Designing a minibinder for a polyketide cyclase/dehydrase

The target is a polyketide cyclase/dehydrase from Nocardiaceae.

Target sequence: MAKTLRTDESVVINRPLPEVFEYFTDPVHALEWGTNISEYKMLSGAPDQVGSVASLDARVAGAKVHATEEITAYEKNKRIGFASRESKIGYTRELDFDSDGDGATKVTFLQEGETGSGLFKFADAIVQKLYARDVRGNLENAKEILENPNG

Starting binder: LFPPMAALEPEQQLASLLYMYKMVYQQYRDAVSNGDDEDDIKMFEQELKELVKAIKIVKKIIEEQKANQ

Predicted complex (target, then binder):
Amino acid sequence: MAKTLRTDESVVINRPLPEVFEYFTDPVHALEWGTNISEYKMLSGAPDQVGSVASLDARVAGAKVHATEEITAYEKNKRIGFASRESKIGYTRELDFDSDGDGATKVTFLQEGETGSGLFKFADAIVQKLYARDVRGNLENAKEILENPNG
Amino acid sequence: LFPPMAALEPEQQLASLLYMYKMVYQQYRDAVSNGDDEDDIKMFEQELKELVKAIKIVKKIIEEQKANQ
Repeated sequence: MAKTLRTDESVVINRPLPEVFEYFTDPVHALEWGTNISEYKMLSGAPDQVGSVASLDARVAGAKVHATEEITAYEKNKRIGFASRESKIGYTRELDFDSDGDGATKVTFLQEGETGSGLFKFADAIVQKLYARDVRGNLENAKEILENPNG
Repeated sequence: LFPPMAALEPEQQLASLLYMYKMVYQQYRDAVSNGDDEDDIKMFEQELKELVKAIKIVKKIIEEQKANQ
């Protein structure tokens, strides 16, 4: 019996959707907005190609995490999806991009990850809440960068 | 990009919970000092309480594991 922990955070960025999409889907920028990420690189394929694989190293709640993930969906100017390949716990992640009028873009970060069972169910809830706050901070980083190019 | 707490050994779980407590406590202290919204301050207080509960649980598990050795 597996449970999932779901993180669903969004931000509105006052920039055109194609610009926002290109920023979030280019691996060159992953460490700029994802400040808890220390390495992100393509192992095979391309960043806009379903079936491509990337590796990442990150720090989450003080713990180092390593994973490989596959691009499972790509729809230019609309969404990009990922699923874990080599990771201690299975997860999926998706970024969705919607027009928010007047040259603005709503970016939604959705991640679902498997949980363990047993004694830590309530601890998973607080850890999930704090992770969601970190995700929101990363989205706000991207917003600040995109809305303030060159300062 | 987060590991579920259950995937970590109890000692690692404790270290992560203590780290999170320090970070939330710093946010709480800053919010009080800056005169931030009352609801934000209450939120941090509740988070600290929940973290203390989780820390106590993990410490008990570690002590029980040592007692069985």

All structures and effects on binding are computed estimates that have not been tested experimentally.

1. Binder Met20, in the first helix, rests against target Ala61, Val127 and Leu130. Is Met20Gln predicted to help binding, hinder it, or neither?

Result: It is a predicted hindrance, and the mutant cannot be placed reliably on the target. A polar amide probably suits this hydrophobic patch poorly in the starting pose. The starting design remains the baseline.

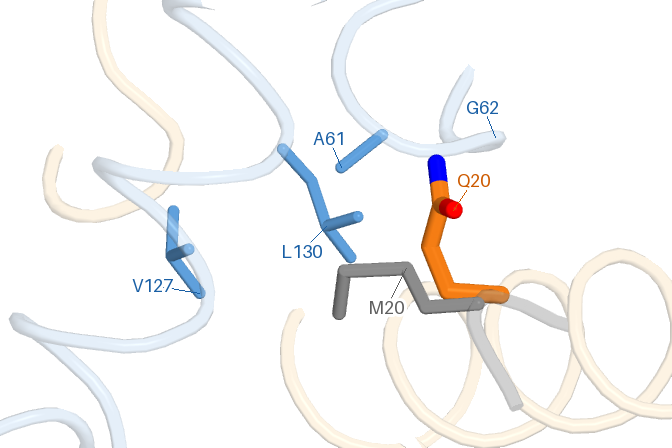
Met20Gln near target Ala61, Val127 and Leu130, with the old side chain gray, the new one orange and target residues blue. These views use one predicted model apiece and draw its polar contacts as dashes; some don't hold up in repeat predictions, and the text doesn't count them.

2. In the binder's second helix, Glu50 grazes target Phe122 and Ile126, and Leu51 leans on Ile126. Claim: Glu50Gly/Leu51Ile is a better predicted binder than the baseline. Agree or disagree?

Result: Disagree; it is predicted to bind worse, with no dependable pose. Glycine may weaken the helix, or branched isoleucine may fit poorly, but the two effects cannot be separated.

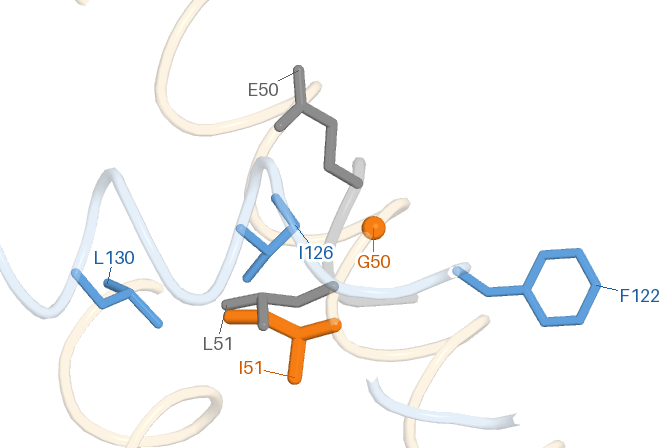
Glu50Gly/Leu51Ile beside target Phe122, Ile126 and Leu130.

3. Phe2, in the binder's N-terminal loop, contacts target Leu5, Val60 and Tyr131. In the model, does Phe2Met tighten or loosen the complex?

Result: Neither; predicted binding is about the same. The pose shifts, and Met2 only brushes target Val60, Gln111 and Tyr131. The loop apparently adapts to losing the ring. The baseline stays.

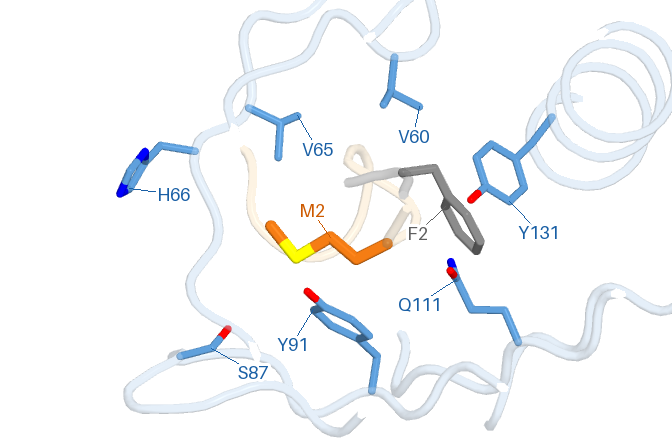
Phe2Met with target residues including Val60, Gln111 and Tyr131.

4. Binder Leu1 lies against target Leu56, and its backbone hydrogen-bonds to Gln111 and Tyr131. Predict the direction in which Leu1Val shifts affinity.

Result: Neither direction; affinity is expected to hold, and the baseline stays. In a shifted pose, Val1 meets target Val135 and makes backbone hydrogen bonds to Asn36 and Tyr131. The new contacts may offset those lost.

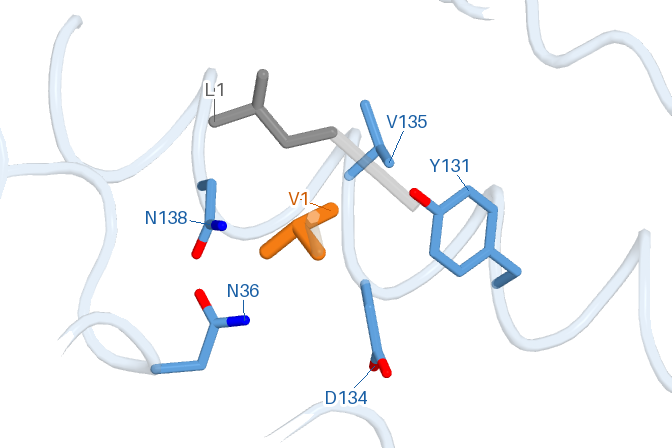
Leu1Val near target Asn36, Tyr131 and Val135, with the old binder overlaid on the new pose.

5. Ala54, in the binder's second helix, sits against target Phe122. Is Ala54Arg expected to bind worse?

Result: Yes, it is predicted to be worse, and no reliable pose emerges. A long, charged side chain probably cannot fit where a methyl group meets the aromatic ring.

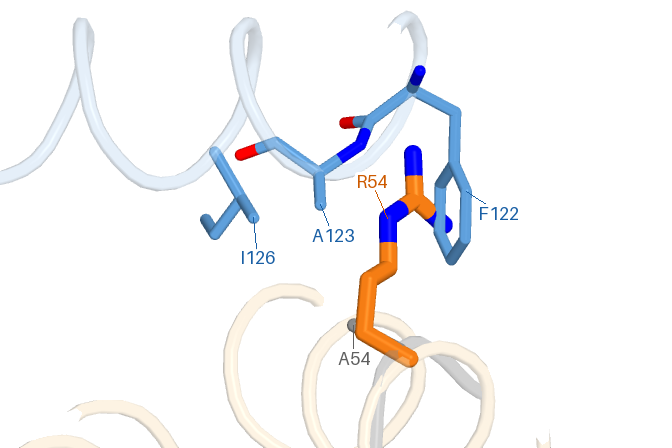
Ala54Arg overlaid on the earlier pose, near target Phe122, Ala123 and Ile126.

6. In the binder's first helix, Tyr19 covers target Ala61 and Gly62, while Gln27 hydrogen-bonds to Arg133. Would Tyr19His/Gln27Asn be a step backward in the model?

Result: No, predicted binding stands still, so the baseline is retained. The pose shifts, His19 keeps target Ala61, and the shorter Asn27 scarcely reaches Arg133. A new contact between binder Met5 and target Phe120 may help compensate.

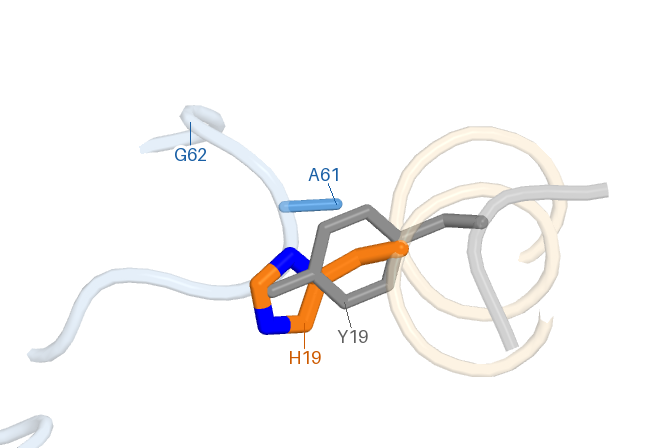
Tyr19His beside target Ala61 and Gly62.

7. Also in the first helix, binder Gln13 touches target Phe120 and Val24 touches target Leu130. What is the predicted verdict on Gln13His/Val24Tyr: help, hindrance or neither?

Result: A large predicted hindrance, with no trustworthy pose. Tyrosine may be too bulky for valine's space, although histidine could also be responsible.

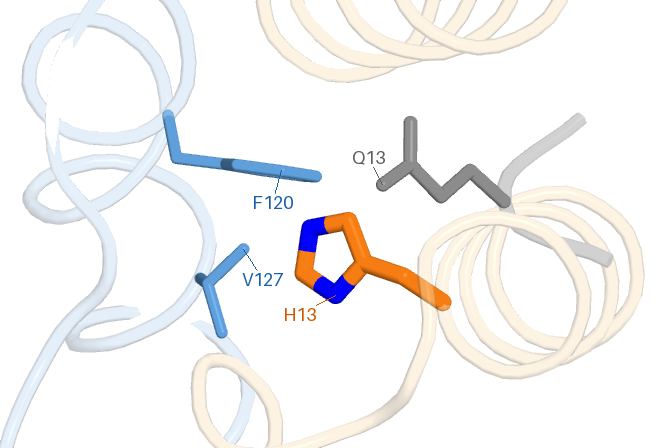
Gln13His near target Phe120 and Val127.

8. Binder Gln27 hydrogen-bonds to target Arg133. Glu47, in the second helix, contacts target Ile126 and forms salt bridges with Lys129 and Arg133. Claim: Gln27Asp/Glu47Ser beats the baseline in the model. Agree or disagree?

Result: Agree; it is predicted to bind better and becomes the baseline. Asp27 now forms the salt bridge with target Arg133, while Ser47 lightly touches Phe122 and Ile126. Binder Tyr19 gains target Leu130, and Gln12 hydrogen-bonds to the backbone of target Lys64. Moving the negative charge to the first helix may seat the binder better, but neither mutation is tested alone.

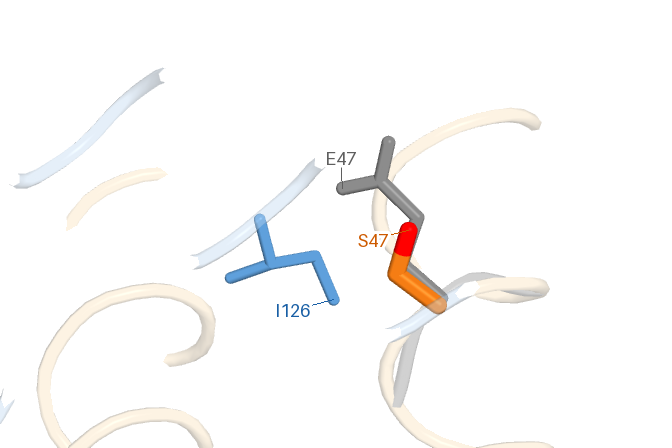
Glu47Ser near target Ile126, with the old binder overlaid on the new pose.

9. Ala6, in the binder's loop, now just skims target Phe120. Does Ala6Ser tighten or loosen the modelled complex?

Result: It tightens the modelled complex and is carried forward. Ser6 lies loosely beside target Gly116 and Ser117, and binder Pro4 gains Gly116. A small polar group may suit this loop edge, though such light contacts do not fully explain the gain.

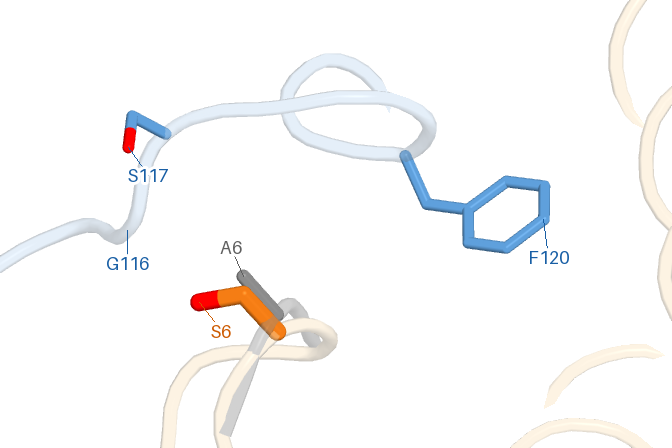
Ala6Ser beside target Gly116, Ser117 and Phe120.

10. Binder Glu50 now rests on target Phe122. Which way is Glu50Asn predicted to shift affinity?

Result: Neither way; predicted affinity is about level, and the baseline stays. Asn50 keeps the contact with target Phe122, which suggests that it does not depend on a negative charge.

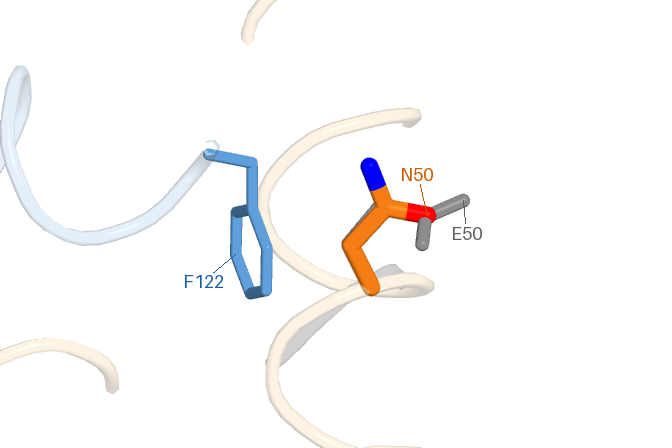
Glu50Asn beside target Phe122.

11. Binder Tyr19 spans target Ala61, Gly62 and Leu130. Is Tyr19Leu expected to bind worse?

Result: Yes, far worse by prediction, and its placement becomes uncertain. Since histidine was tolerated in mutant 6, a flat ring may matter more than hydrophobicity alone against these small loop residues.

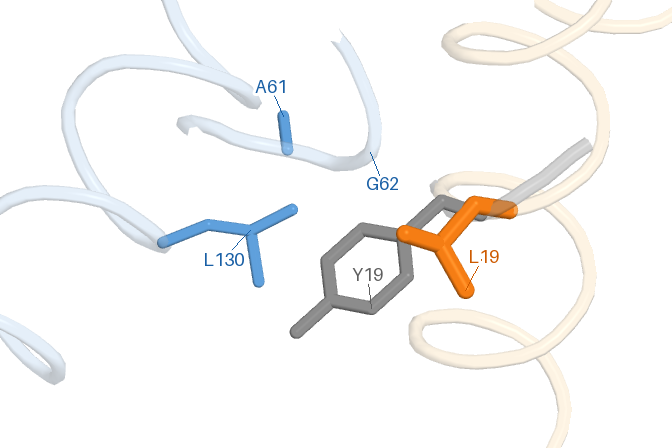
Tyr19Leu near target Ala61, Gly62 and Leu130.

12. In the binder's first helix, Ala15 grazes target Gly62, and Met20 now contacts Ala123, Ile126 and Val127. Would Ala15Val/Met20Gln be a step backward in the model?

Result: No, it is a large predicted step forward and the new baseline. Val15 still only grazes target Gly62, and Gln20 keeps Ile126. The striking change is at binder Leu1, which leaves target Leu56 and Tyr91 and forms backbone-to-backbone hydrogen bonds with target Leu5 and Gly113. This new anchoring may explain the gain, but neither mutation can be credited alone. Met20Gln hurt in mutant 1, so its effect probably depends on the surrounding sequence and pose.

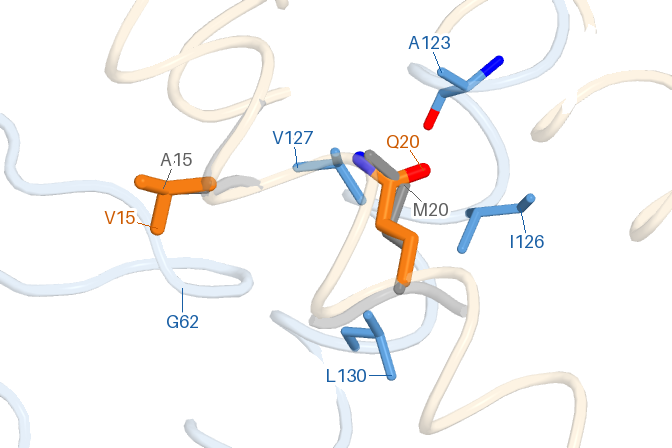
Ala15Val/Met20Gln with target Gly62, Ala123, Ile126, Val127 and Leu130.

13. Besides those backbone bonds, binder Leu1 now nestles among target Leu5, Gly113, Glu114, Thr115, Asp124, Val127 and Gln128. Binder Leu8 touches target Ala63. Is Leu1Tyr/Leu8Ile a predicted help, a hindrance, or neither?

Result: A large predicted hindrance. Tyr1 moves to target Val65, His66, Ala67, Ile89 and Tyr91, while binder Phe2 loses Leu56, Val65 and Ala67. Ile8 retains only a faint contact with target Ala63. Tyrosine seems to abandon leucine's site and compete for that of Phe2, though Leu8Ile may contribute.

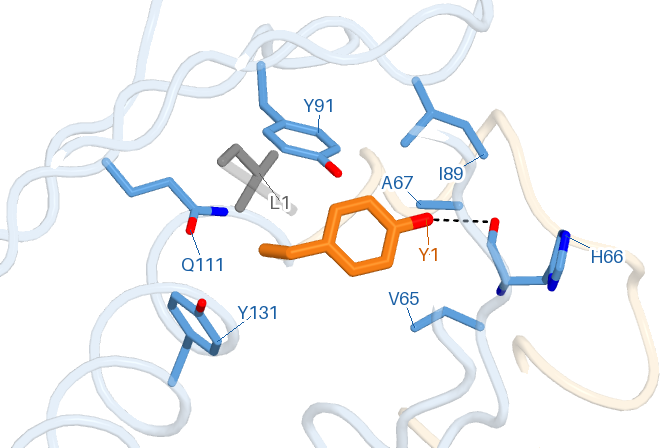
Leu1Tyr near target Val65, His66, Ala67 and Tyr91, with the old binder overlaid on the new pose.

14. Binder Leu1 is anchored to target Leu5 and Gly113. Claim: Leu1Met is a better predicted binder than the baseline. Agree or disagree?

Result: Disagree; it is predicted to bind worse. Met1 relocates to target Leu56, Val65, Ala67 and Tyr91, and its backbone bonds switch to Gln111 and Tyr131. Binder Phe2 loses target Leu56, Val60 and Val65. This single mutation suggests that leucine's shape, beyond its hydrophobicity, holds the terminus in place.

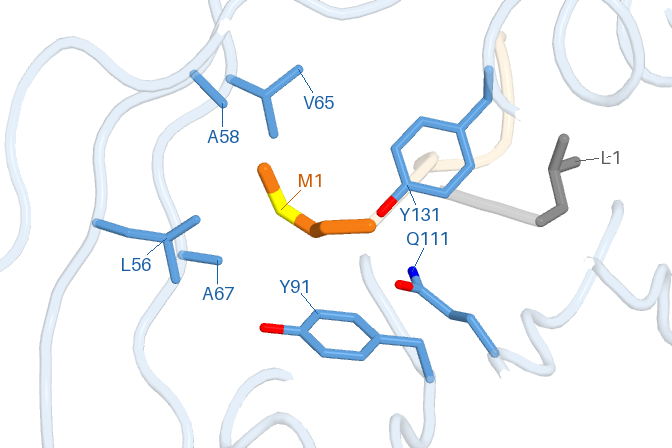
Leu1Met near target Leu56, Val65, Ala67 and Tyr91, with the old binder overlaid on the new pose.

15. Binder Leu1 sits between target Leu5, Gly113 and Val127, and Tyr19 covers Ala61, Gly62 and Leu130. In the model, does Leu1Asn/Tyr19Phe tighten or loosen the complex?

Result: It loosens the modelled complex. Phe19 preserves tyrosine's contacts. Asn1 touches target Leu5 and Gln128 but loses the backbone bonds, and binder Phe2 again leaves target Leu56, Val60 and Val65. The polar residue at position 1 is the likelier cause, though it is not isolated.

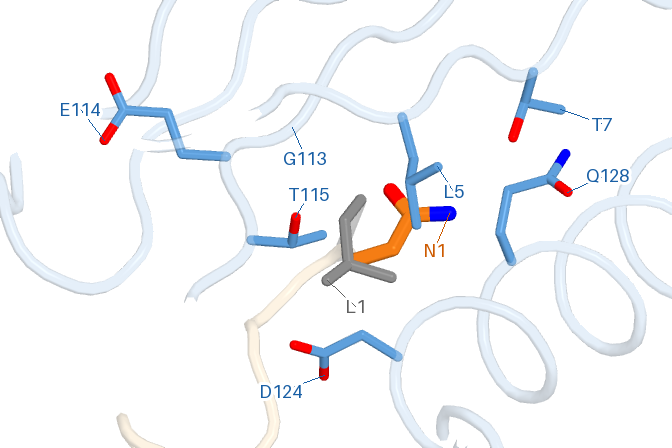
Leu1Asn with target residues including Leu5, Gly113 and Gln128.

16. In the binder's loop, Met5 contacts target Phe120, Ala123, Asp124 and Val127, with a backbone hydrogen bond to Asp124. Binder Ala7 touches target Lys88. Predict the direction in which Met5Leu/Ala7His shifts affinity.

Result: Downward; predicted affinity drops. The new leucine keeps the hydrogen bond and most of methionine's contacts, and His7 still meets target Lys88. However, binder Leu1 loses its backbone bond to target Leu5 and its packing against Gly113. Either mutation may disturb the loop enough to weaken that anchor.

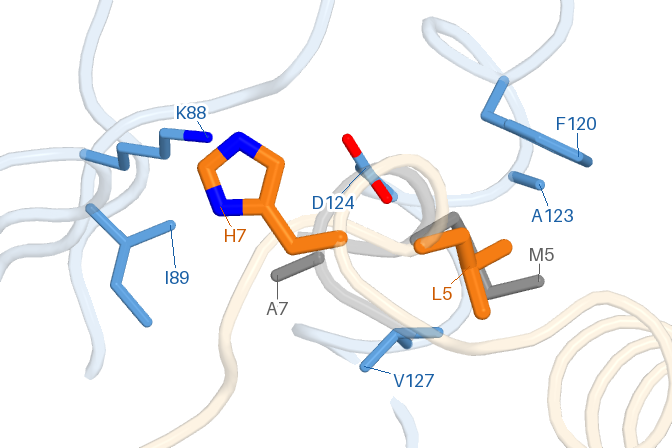
Met5Leu/Ala7His with target residues including Lys88, Phe120, Asp124 and Val127.

17. Binder Leu1 holds target Leu5 and Gly113, and Asp27 pairs with target Arg133. Is Leu1Tyr/Asp27Arg expected to bind worse?

Result: Yes, far worse by prediction. Tyr1 again takes over target Val65 and Ala67 from binder Phe2. Arg27 makes no stable contact, plausibly because target Arg133 repels it. Both mutations may contribute.

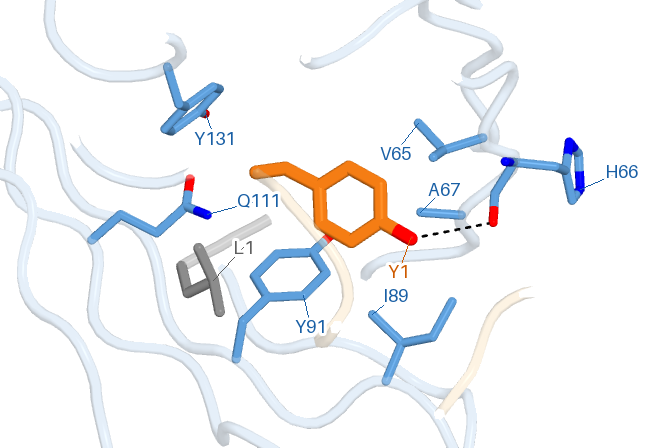
Leu1Tyr near target Val65, Ala67, Ile89 and Tyr91, with the old binder overlaid on the new pose.

18. Next to the anchored Leu1, binder Phe2 fills a pocket of target Leu56, Val60, Val65, Ala67, Ile89, Tyr91 and Tyr131. Would Leu1Ile/Phe2Met be a step backward in the model?

Result: Yes, predicted binding worsens. The residues roughly trade places: Ile1 enters the pocket, and Met2 moves to target Leu5, Val127 and Gln128 while keeping Tyr131. Similar changes were neutral in mutants 3 and 4, probably because the starting design had no such anchor to lose.

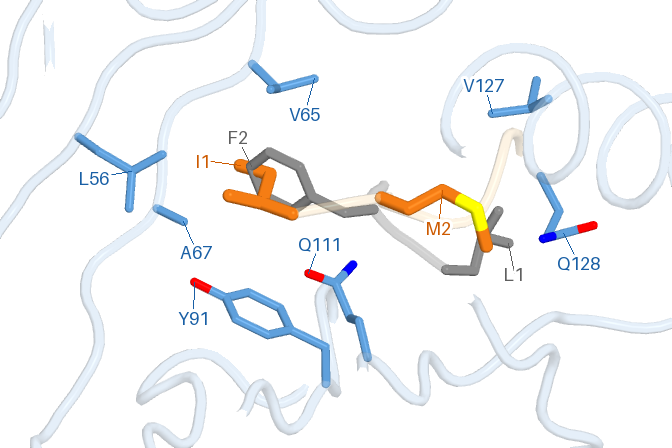
Leu1Ile/Phe2Met with target residues including Leu56, Val65, Val127 and Gln128, with the old binder overlaid on the new pose.

The best design is mutant 12, which carries Ala6Ser/Ala15Val/Met20Gln/Gln27Asp/Glu47Ser. It is predicted to bind far better than the starting design, with a confidently modelled interface.

Final binder: LFPPMSALEPEQQLVSLLYQYKMVYQDYRDAVSNGDDEDDIKMFEQSLKELVKAIKIVKKIIEEQKANQ

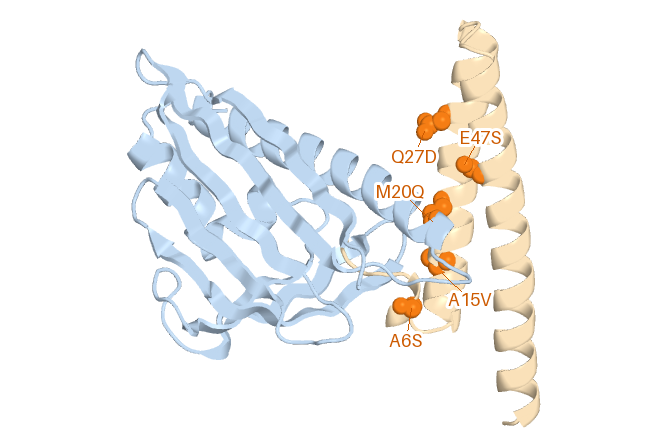
The final complex, with the target pale blue, the binder pale orange and side chains that differ from the start as orange spheres.

The predictions favor a precisely seated N-terminal loop. Binder position 1 is best as leucine, with its backbone bonded to target Leu5 and Gly113. Position 2 suits phenylalanine, filling the hydrophobic pocket around target Leu56, Val65 and Tyr91. Methionine at position 5, against target Phe120 and Val127, and serine at position 6 complete the favored loop.

Along the binder's helices, the predictions favor a flat ring at position 19 over target Ala61 and Gly62, and aspartate at position 27 facing target Arg133, together with serine at 47. Valine at 15 and glutamine at 20 are favored as a pair in this setting. Binder Val24 and Leu51 supply nonpolar packing against target Ile126, while position 50 accepts a neutral amide.

The predictions argue against replacing the anchored Leu1, even with a similar hydrophobic residue, and against leucine at 19 or arginine at 54. On the weaker evidence of paired mutations, they also discourage a bulky ring at 24, a positive charge at 27, glycine at 50, and changes at 5 and 7 that unsettle the loop.